# Mutational notes on a minibinder for an M1 aminopeptidase C-terminal domain

The target is the C-terminal domain of a peptidase M1 alanyl aminopeptidase from Pseudomonadota. The site addressed here poses a mixed chemical problem. Nonpolar and aromatic side chains make up much of the surface, and these favor a greasy partner, yet charged and polar groups sit among them and lose water when covered. A binder has to bury the first kind without stranding the second.

Structures and outcomes alike are computed, so laboratory experiments could give a different picture.

Target sequence: MGTPNRIHAVSGGLAANPVNTWSFGVDHFIELAAYLDEKNPILGSRLLQVLSRWYTLAEPQRSQVQQALKALQPKVKSKNVAETLNSLLSI

Starting binder sequence: QKEEEIKRLKIKQAELKRRMKRIIRRMRERGSANEEEARELIKEMIDLYKELSELKENNPDDPEVKALILFAEYLIISFLETVVKFLQ

Predicted starting complex, target first:
């Protein structure tokens, strides 16, 4: 008994902009890491380490995280955050 | 002087903890979560952390302030870990 699969919510998938916000606000955590780079770089490093397996996320979250991490690199000044960030991106 | 601010922030922190537990419970029971609710919680946790960070700068030796900011750090890390695992 086949059921038509009409999941649209979706409906305008091609015409609509893709969701520009990250699922569950992960982008906010990356922005917090940038804030902590000056205020508490040890915590900033810990926060980023939670993303150690970011490459296992499904799209579009994987690409969004990667681009945010790359955009963060030139802004980071602390050794703690920079080393973690470089490690995350050297896959 | 600072006691009213500490009390307010403790109440807010307890509220965020309860909301975090509710979201985590729904993830476990339904395998789903409300993305808008999670995003709102993350933003409020970050705002709380920033308020506590300022309070710590003004009261660096107050042990109650130190405890509050450490717990805020714990909430943020715990929730991020949960969210990342849910998205994998």
């Amino acid at each position: 008994m086949g059921t038509p699969n009409r999941i649209h919510a979706v409906s305008g998938g091609l015409a609509a902009n893709p969701v520009n916000t990250w699922s569950f606000g992960v982008d906010h955590f990356i922005e917090l890491a940038a804030y902590l780079d000056e205020k508490n770089p040890i915590l900033g490093s810990r926060l980023l380490q939670v993303l150690s397996r970011w490459y296992t996320l499904a799209e579009p979250q994987r690409s969004q995280v990667q681009q945010a991490l790359k955009a963060l690199q030139p802004k980071v000044k602390s050794k703690n955050v920079a080393e973690t960030l470089n490690s995350l991106l050297s896959i | 002087q600072k006691e009213e601010e500490i009390k307010r922030l403790k109440i807010k922190q307890a509220e965020l903890k309860r909301r975090m537990k509710r979201i985590i419970r729904r993830m476990r029971e339904r395998g789903s979560a409300n993305e808008e609710e999670a995003r709102e919680l993350i933003k409020e946790m970050i705002d709380l952390y920033k308020e506590l960070s300022e309070l710590k700068e003004n009261n660096p030796d107050d042990p109650e302030v130190k405890a509050l900011i450490l717990f805020a750090e714990y909430l943020i890390i715990s929730f991020l870990e949960t969210v990342v695992k849910f998205l994998q």

The binder is a small helical protein that meets the target mainly through its second and third helices. At one end of the interface, binder residues A33, A38, V83, F86 and L87 gather around F24 of the target. In the middle, binder I42, I46, I76 and L80 cover target H28, F29 and L32, while binder R39 pairs with target D27. At the far end, binder Y49 and I77 lie against target L43. Each variant below is compared with the best design so far, and a mutation is carried forward only if it is predicted to improve on that design.

## I76→W

The I76→W variant is predicted to engage the target far less strongly than the best design so far. Binder I76, on helix 3, rests against target F29 and L32. The model settles on no reliable placement for W76, so its new contacts cannot be read. The likeliest reason is size: the bulky indole may not fit where isoleucine did.

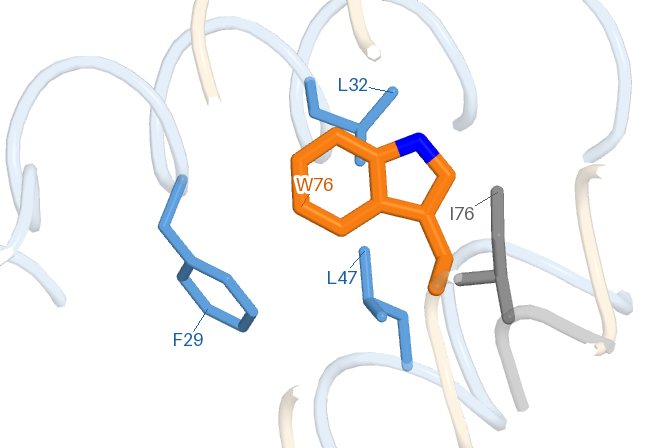
I76→W in close-up, with the old side chain gray, the new one orange and target residues F29, L32 and L47 blue. These views use one predicted model apiece and draw its polar contacts as dashes; the text follows the consensus of the predictions, so the two can differ.

## K50→L

It seems from the predictions that the K50→L variant binds the target about as strongly as the best design so far. K50 sits on binder helix 2 and lies along target Y35. L50 keeps that contact and adds one with target R6. Leucine gives up the lysine's charge but can still cover an aromatic ring, which may be why little changes.

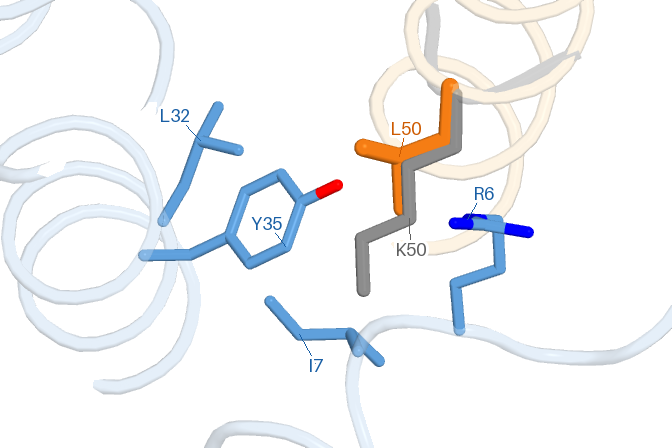
K50→L in close-up, the old binder laid onto the new pose, with target residues R6, I7, L32 and Y35.

## I42→H

Predicted binding strength for the I42→H variant is lower than for the best design so far. Binder I42, on helix 2, nestles against target G25, H28 and F29. H42 stays near H28 and F29 and its side chain hydrogen-bonds to the backbone of F24, but the contact with G25 goes. Nearby, binder R39 loses its hydrogen bonds to the W22 backbone and to H28. A polar ring probably suits this largely nonpolar spot less well than isoleucine, and the new hydrogen bond does not appear to compensate.

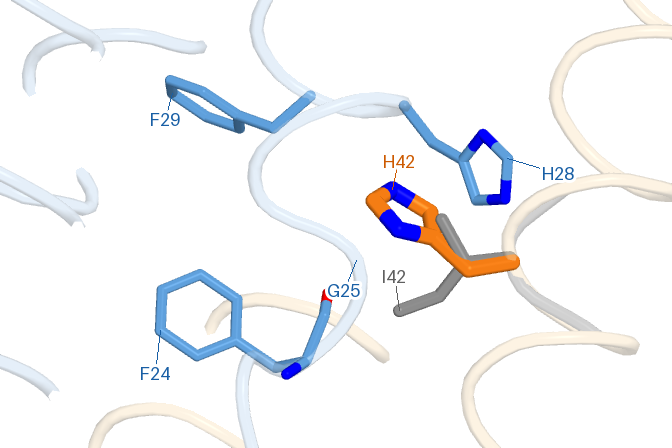
I42→H in close-up, the old binder laid onto the new pose, with target residues F24, G25, H28 and F29.

## L80→I

Benchmarked against the best design so far, the L80→I variant is predicted to be the weaker binder. L80, on binder helix 3, touches target F29, L47 and V50; I80 reaches only F29. Binder I42 and I76 also lose their contacts with F29. The two side chains are equally greasy and equal in size, so the difference presumably lies in where they branch.

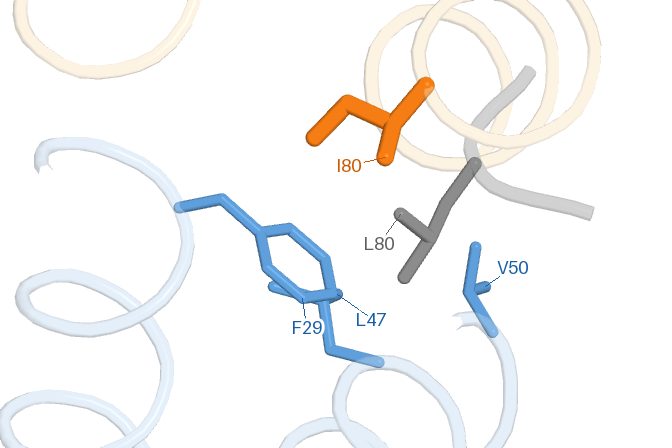
L80→I in close-up, with target residues F29, L47 and V50.

## I76→Q

With I76→Q applied, contact with the target is expected to weaken greatly. The binder shifts in the model, and Q76 touches target L32 but no longer F29. Binder Y49 and S53 move onto target Y35, and binder K50 forms a salt bridge with target E31. Against that, binder E35 leaves F24, and R39 loses G25 and its hydrogen bond to the W22 backbone. Glutamine's polar end is probably a poor replacement for isoleucine beside nonpolar residues.

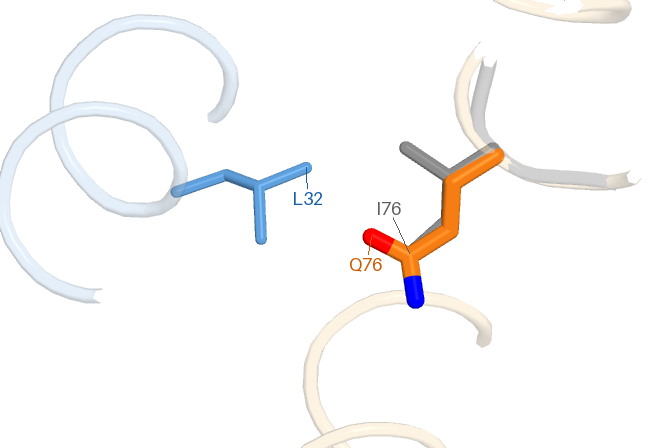
I76→Q in close-up, the old binder laid onto the new pose, with target residue L32.

## I77→A

Predicted binding to the target after I77→A is reduced. Binder I77, on helix 3, fits against target L43, R46 and L47. A77 loses L43 and makes only faint contact with the other two, although binder V84 picks up target L51. Alanine is simply shorter, and the lost nonpolar surface is the probable cost.

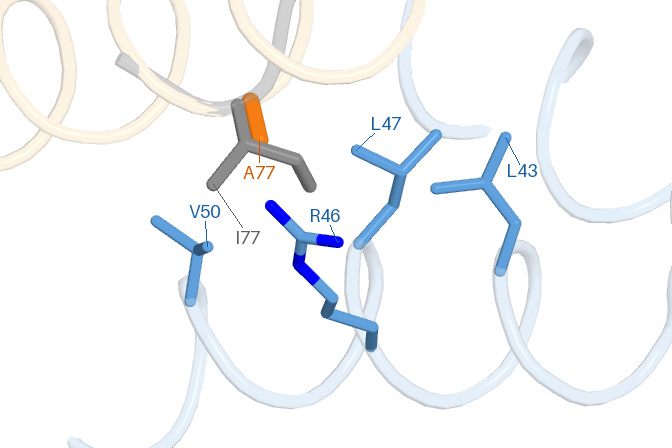
I77→A in close-up, with target residues L43, R46, L47 and V50.

## R39→L

The R39→L variant is predicted to engage the target far less strongly than the best design so far. On binder helix 2, R39 forms a salt bridge with target D27, hydrogen-bonds to H28 and to the backbone of W22, and lies against G25 and H28. L39 keeps none of this and rests on W22 instead. The binder also shifts, with A33 and E35 leaving target F24. Leucine cannot answer the charge of D27, which probably accounts for much of the loss.

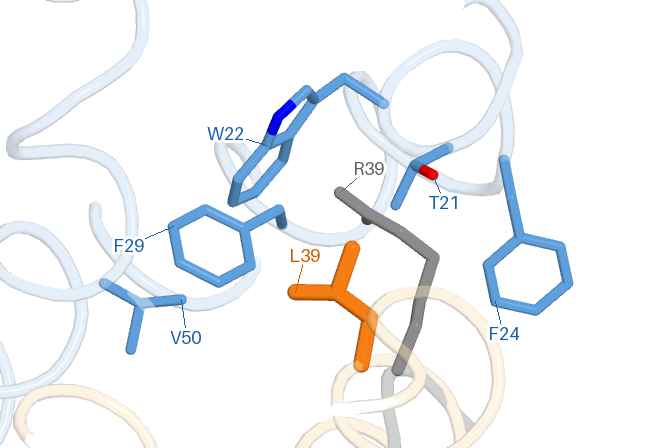
R39→L in close-up, the old binder laid onto the new pose, with target residues T21, W22, F24, F29 and V50.

## A33→L

It seems from the predictions that the A33→L variant binds the target about as strongly as the best design so far. A33 lies in the loop before binder helix 2, against target F24. Despite its size, L33 makes only slight contact there, and the binder shifts. Binder Y49 and S53 gain contacts with target Y35, S53 by a hydrogen bond, and K50 pairs with E31. Meanwhile I42 loses G25 and F29, and R39 loses its hydrogen bond to H28. Gains and losses may roughly cancel.

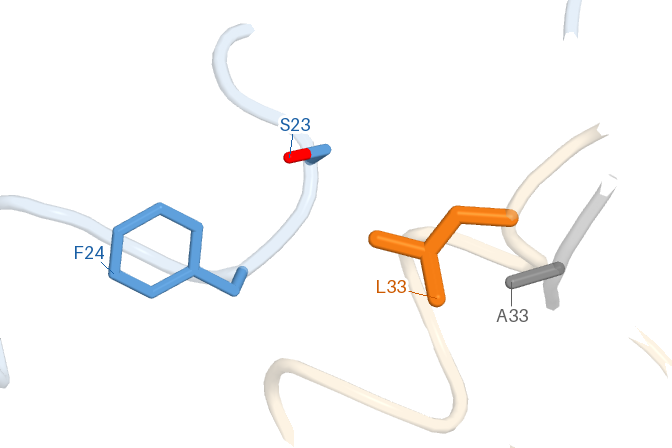
A33→L in close-up, with target residues S23 and F24.

## Y49→N

Predicted binding strength for the Y49→N variant is far lower than for the best design so far. Binder Y49, on helix 2, spreads over target L36 and L43. The model gives N49 no dependable position, so what replaces those contacts is unknown. Asparagine is small and polar and has no ring to lay over two leucines, a plausible reason for the drop.

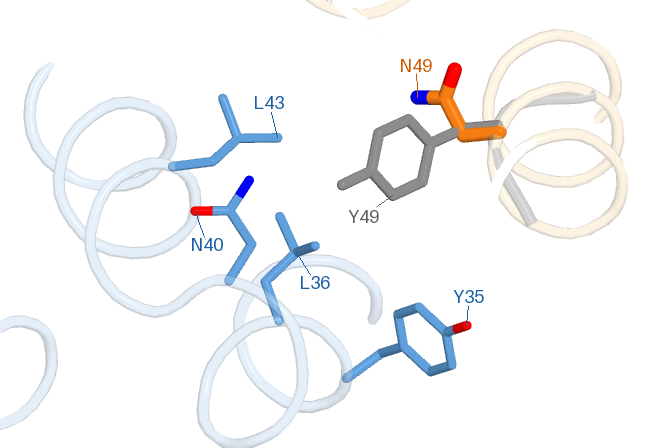
Y49→N in close-up, the variant laid onto the earlier design's pose, with target residues Y35, L36, N40 and L43.

## F86→Y

Benchmarked against the best design so far, the F86→Y variant is predicted to bind equally well. F86, near the end of binder helix 3, sits against target F24, whereas Y86 holds no lasting contact. Binder A33 and A38 also leave F24, and R39 loses its hydrogen bond to H28. In return, binder E35 hydrogen-bonds to target Q61, Y49 meets Y35 and K50 pairs with E31. These contacts do not clearly explain why the balance comes out even.

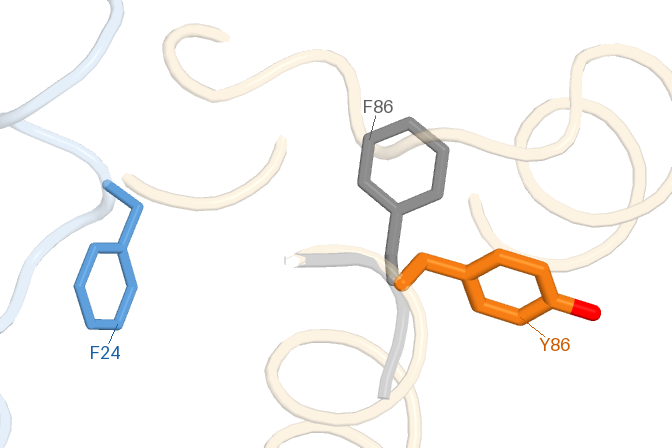
F86→Y in close-up, with target residue F24.

## L87→Q

With L87→Q applied, contact with the target is expected to weaken. L87, at the end of binder helix 3, covers target S23 and F24. Q87 keeps F24 and exchanges S23 for L57, while binder R39 no longer lies against H28. A polar side chain between nonpolar neighbors is probably less at home than leucine.

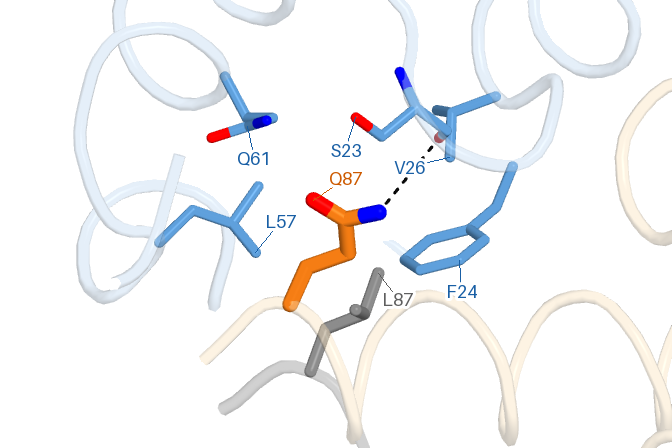
L87→Q in close-up, with target residues S23, F24, V26, L57 and Q61.

## N34→K

Predicted binding to the target after N34→K is essentially unchanged. Binder N34, in the loop before helix 2, only grazes target F24, and K34 does the same. A residue at the margin of the interface probably has little influence either way.

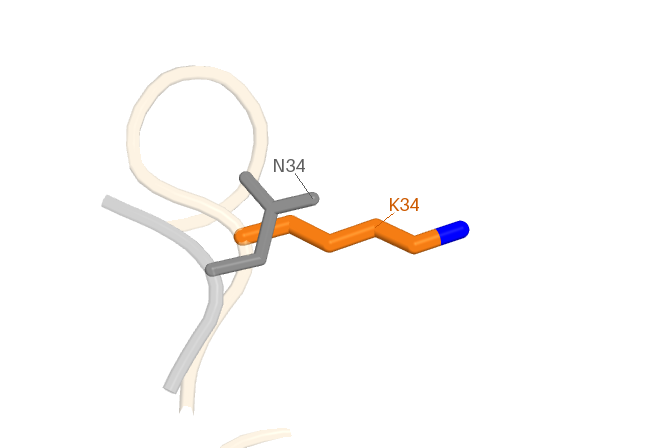
N34→K in close-up, where no target residue is close enough to be drawn.

## R39→Q

The R39→Q variant is predicted to engage the target less strongly than the best design so far. Q39 still lies against target G25 and its side chain hydrogen-bonds to the backbone of T21, but the salt bridge with D27 and the contacts with H28 are gone. The binder shifts, and A33, E35 and A38 all leave F24, while Y49 and S53 gain Y35 and K50 gains E31. Glutamine can hydrogen-bond but carries no charge, so it probably replaces arginine only in part.

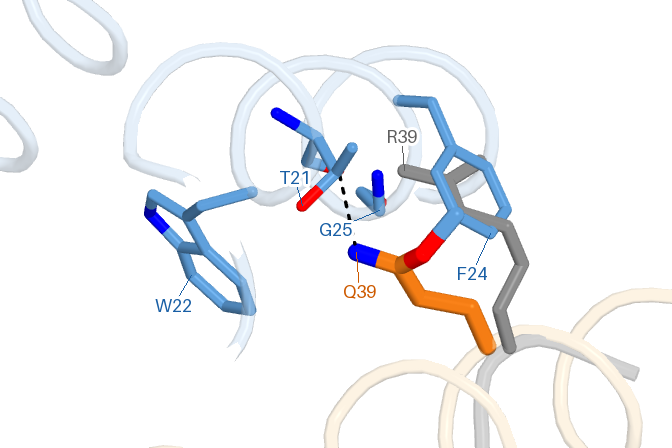
R39→Q in close-up, the old binder laid onto the new pose, with target residues T21, W22, F24 and G25.

## R39→I

It seems from the predictions that the R39→I variant binds the target far less strongly than the best design so far. I39 touches only target S23, and every contact R39 made is lost. Binder I42 also leaves G25 and F29, and I76 leaves F29. New contacts from Y49 to Y35, K50 to E31 and L87 to W22 do not make up the difference. As with leucine, a nonpolar side chain leaves D27 without its charged partner.

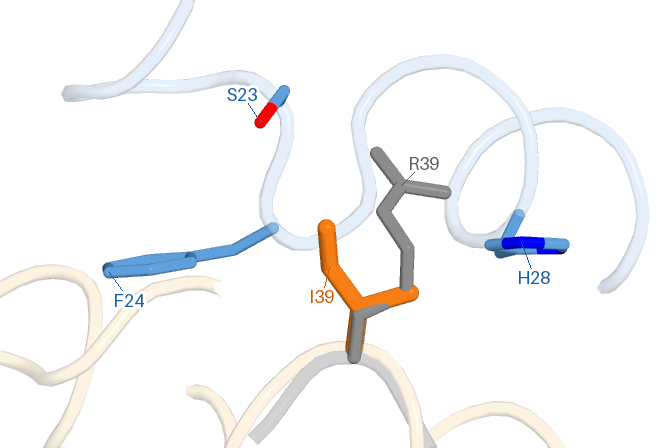
R39→I in close-up, the old binder laid onto the new pose, with target residues S23, F24 and H28.

## L80→A

Predicted binding strength for the L80→A variant is higher than for the best design so far, so A80 is carried forward. A80 still touches target F29 and V50 but gives up L47. Elsewhere, the side chains of binder E35 and Q88 hydrogen-bond to the backbones of F24 and R53, and V84 reaches L51. These added contacts may contribute, though they do not show why a smaller side chain should help here.

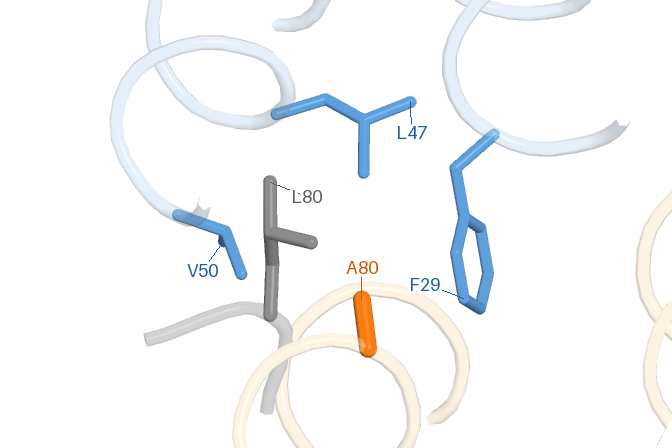
L80→A in close-up, with target residues F29, L47 and V50.

## A80→E

Benchmarked against the best design so far, which now carries A80, the A80→E variant is predicted to be a far weaker binder. E80 touches target F29 and L47 but not V50. The binder shifts, with I42 leaving G25 and Y49 gaining Y35. Placing a negative charge among nonpolar target residues is the probable problem.

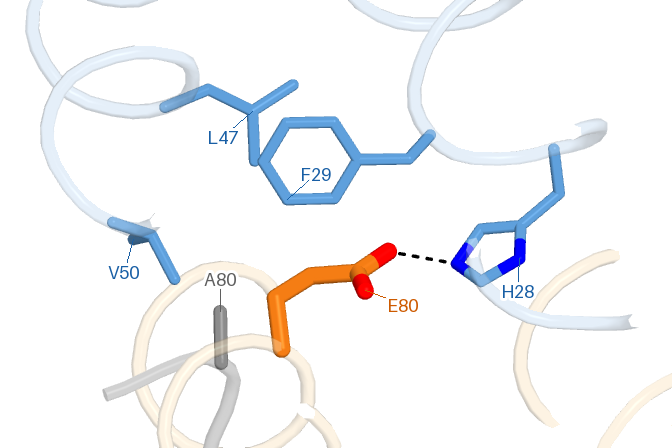
A80→E in close-up, with target residues H28, F29, L47 and V50.

## A80→M

With A80→M applied, contact with the target is expected to strengthen, and M80 is carried forward in place of A80. M80 keeps target F29 and exchanges V50 for V26. Some contacts disappear: binder E35 loses its hydrogen bond to the F24 backbone, I42 loses F29, and E73 loses its hydrogen bond to N40. Methionine's long, nonpolar side chain may repay these losses by reaching V26.

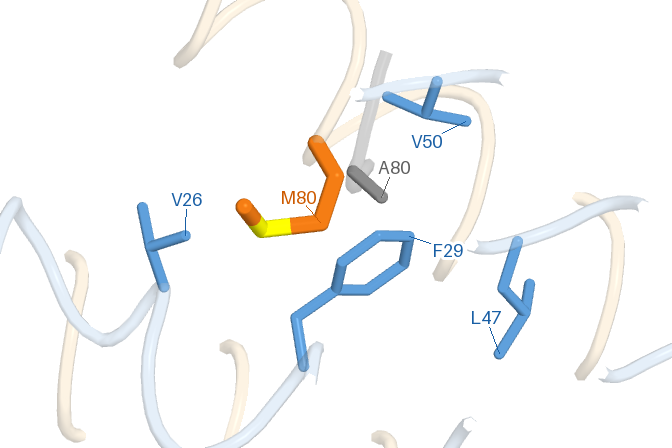
A80→M in close-up, with target residues V26, F29, L47 and V50.

## I46→L

Predicted binding to the target after I46→L is greatly reduced. Binder I46, on helix 2, sits against target H28 and L32. L46 keeps L32 but trades H28 for E31. Binder A38 leaves F24, I76 leaves F29 and M80 leaves V26, while Y49 and S53 gain Y35 and K50 pairs with E31. Since leucine matches isoleucine in size and polarity, the change in shape is the likely cause.

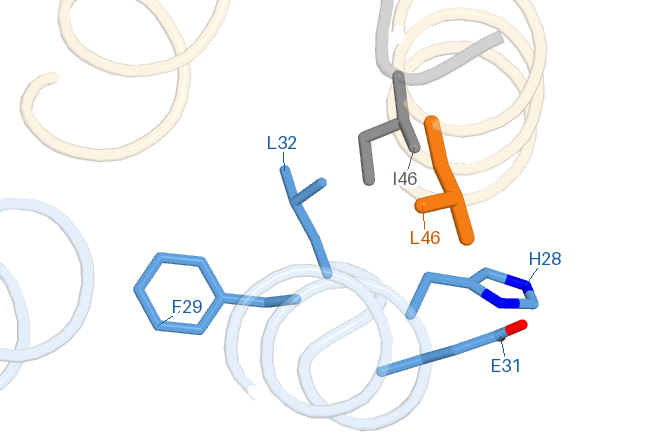
I46→L in close-up, with target residues H28, F29, E31 and L32.

## The final design

The overall best is the design carrying M80, which differs from the starting binder only by L80→M. It is predicted to bind far more strongly than the start.

Final binder sequence: QKEEEIKRLKIKQAELKRRMKRIIRRMRERGSANEEEARELIKEMIDLYKELSELKENNPDDPEVKALILFAEYLIISFMETVVKFLQ

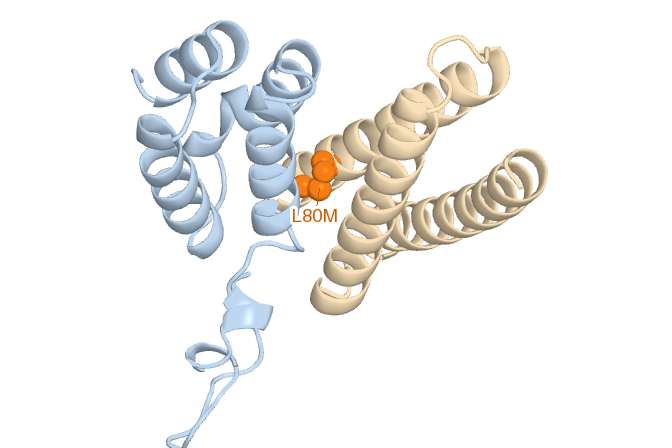
The whole final complex, with the target pale blue, the binder pale orange and the side chain that differs from the start shown as orange spheres.

## What this target wants from a binder

The predictions favor a nonpolar core with one well-placed positive charge. Position 39 should be arginine, which answers target D27 and H28: glutamine is predicted to cost binding, and leucine and isoleucine to cost much more.

Positions 42, 46, 76 and 77 favor isoleucine among the residues tried. Histidine at 42, leucine at 46 and alanine at 77 all lower predicted binding, as do both the bulky tryptophan and the polar glutamine at 76. Position 49 favors tyrosine over asparagine, and position 87 favors leucine over glutamine.

Position 80, facing target F29, is the most finely tuned. Methionine is predicted to do best, alanine also improves on the original leucine, isoleucine does worse than leucine, and glutamate is strongly disfavored. Greasiness alone therefore does not settle the choice, and shape seems to matter too.

Other positions are more forgiving. Leucine at 33 or 50, lysine at 34 and tyrosine at 86 leave predicted binding about level, so these sites could be varied for other reasons. New contacts with target Y35 and E31 are a poor guide on their own, since they appear in several variants predicted to be weaker. What to avoid, on this evidence, is a polar or charged side chain in the nonpolar core, or the loss of the arginine that faces D27.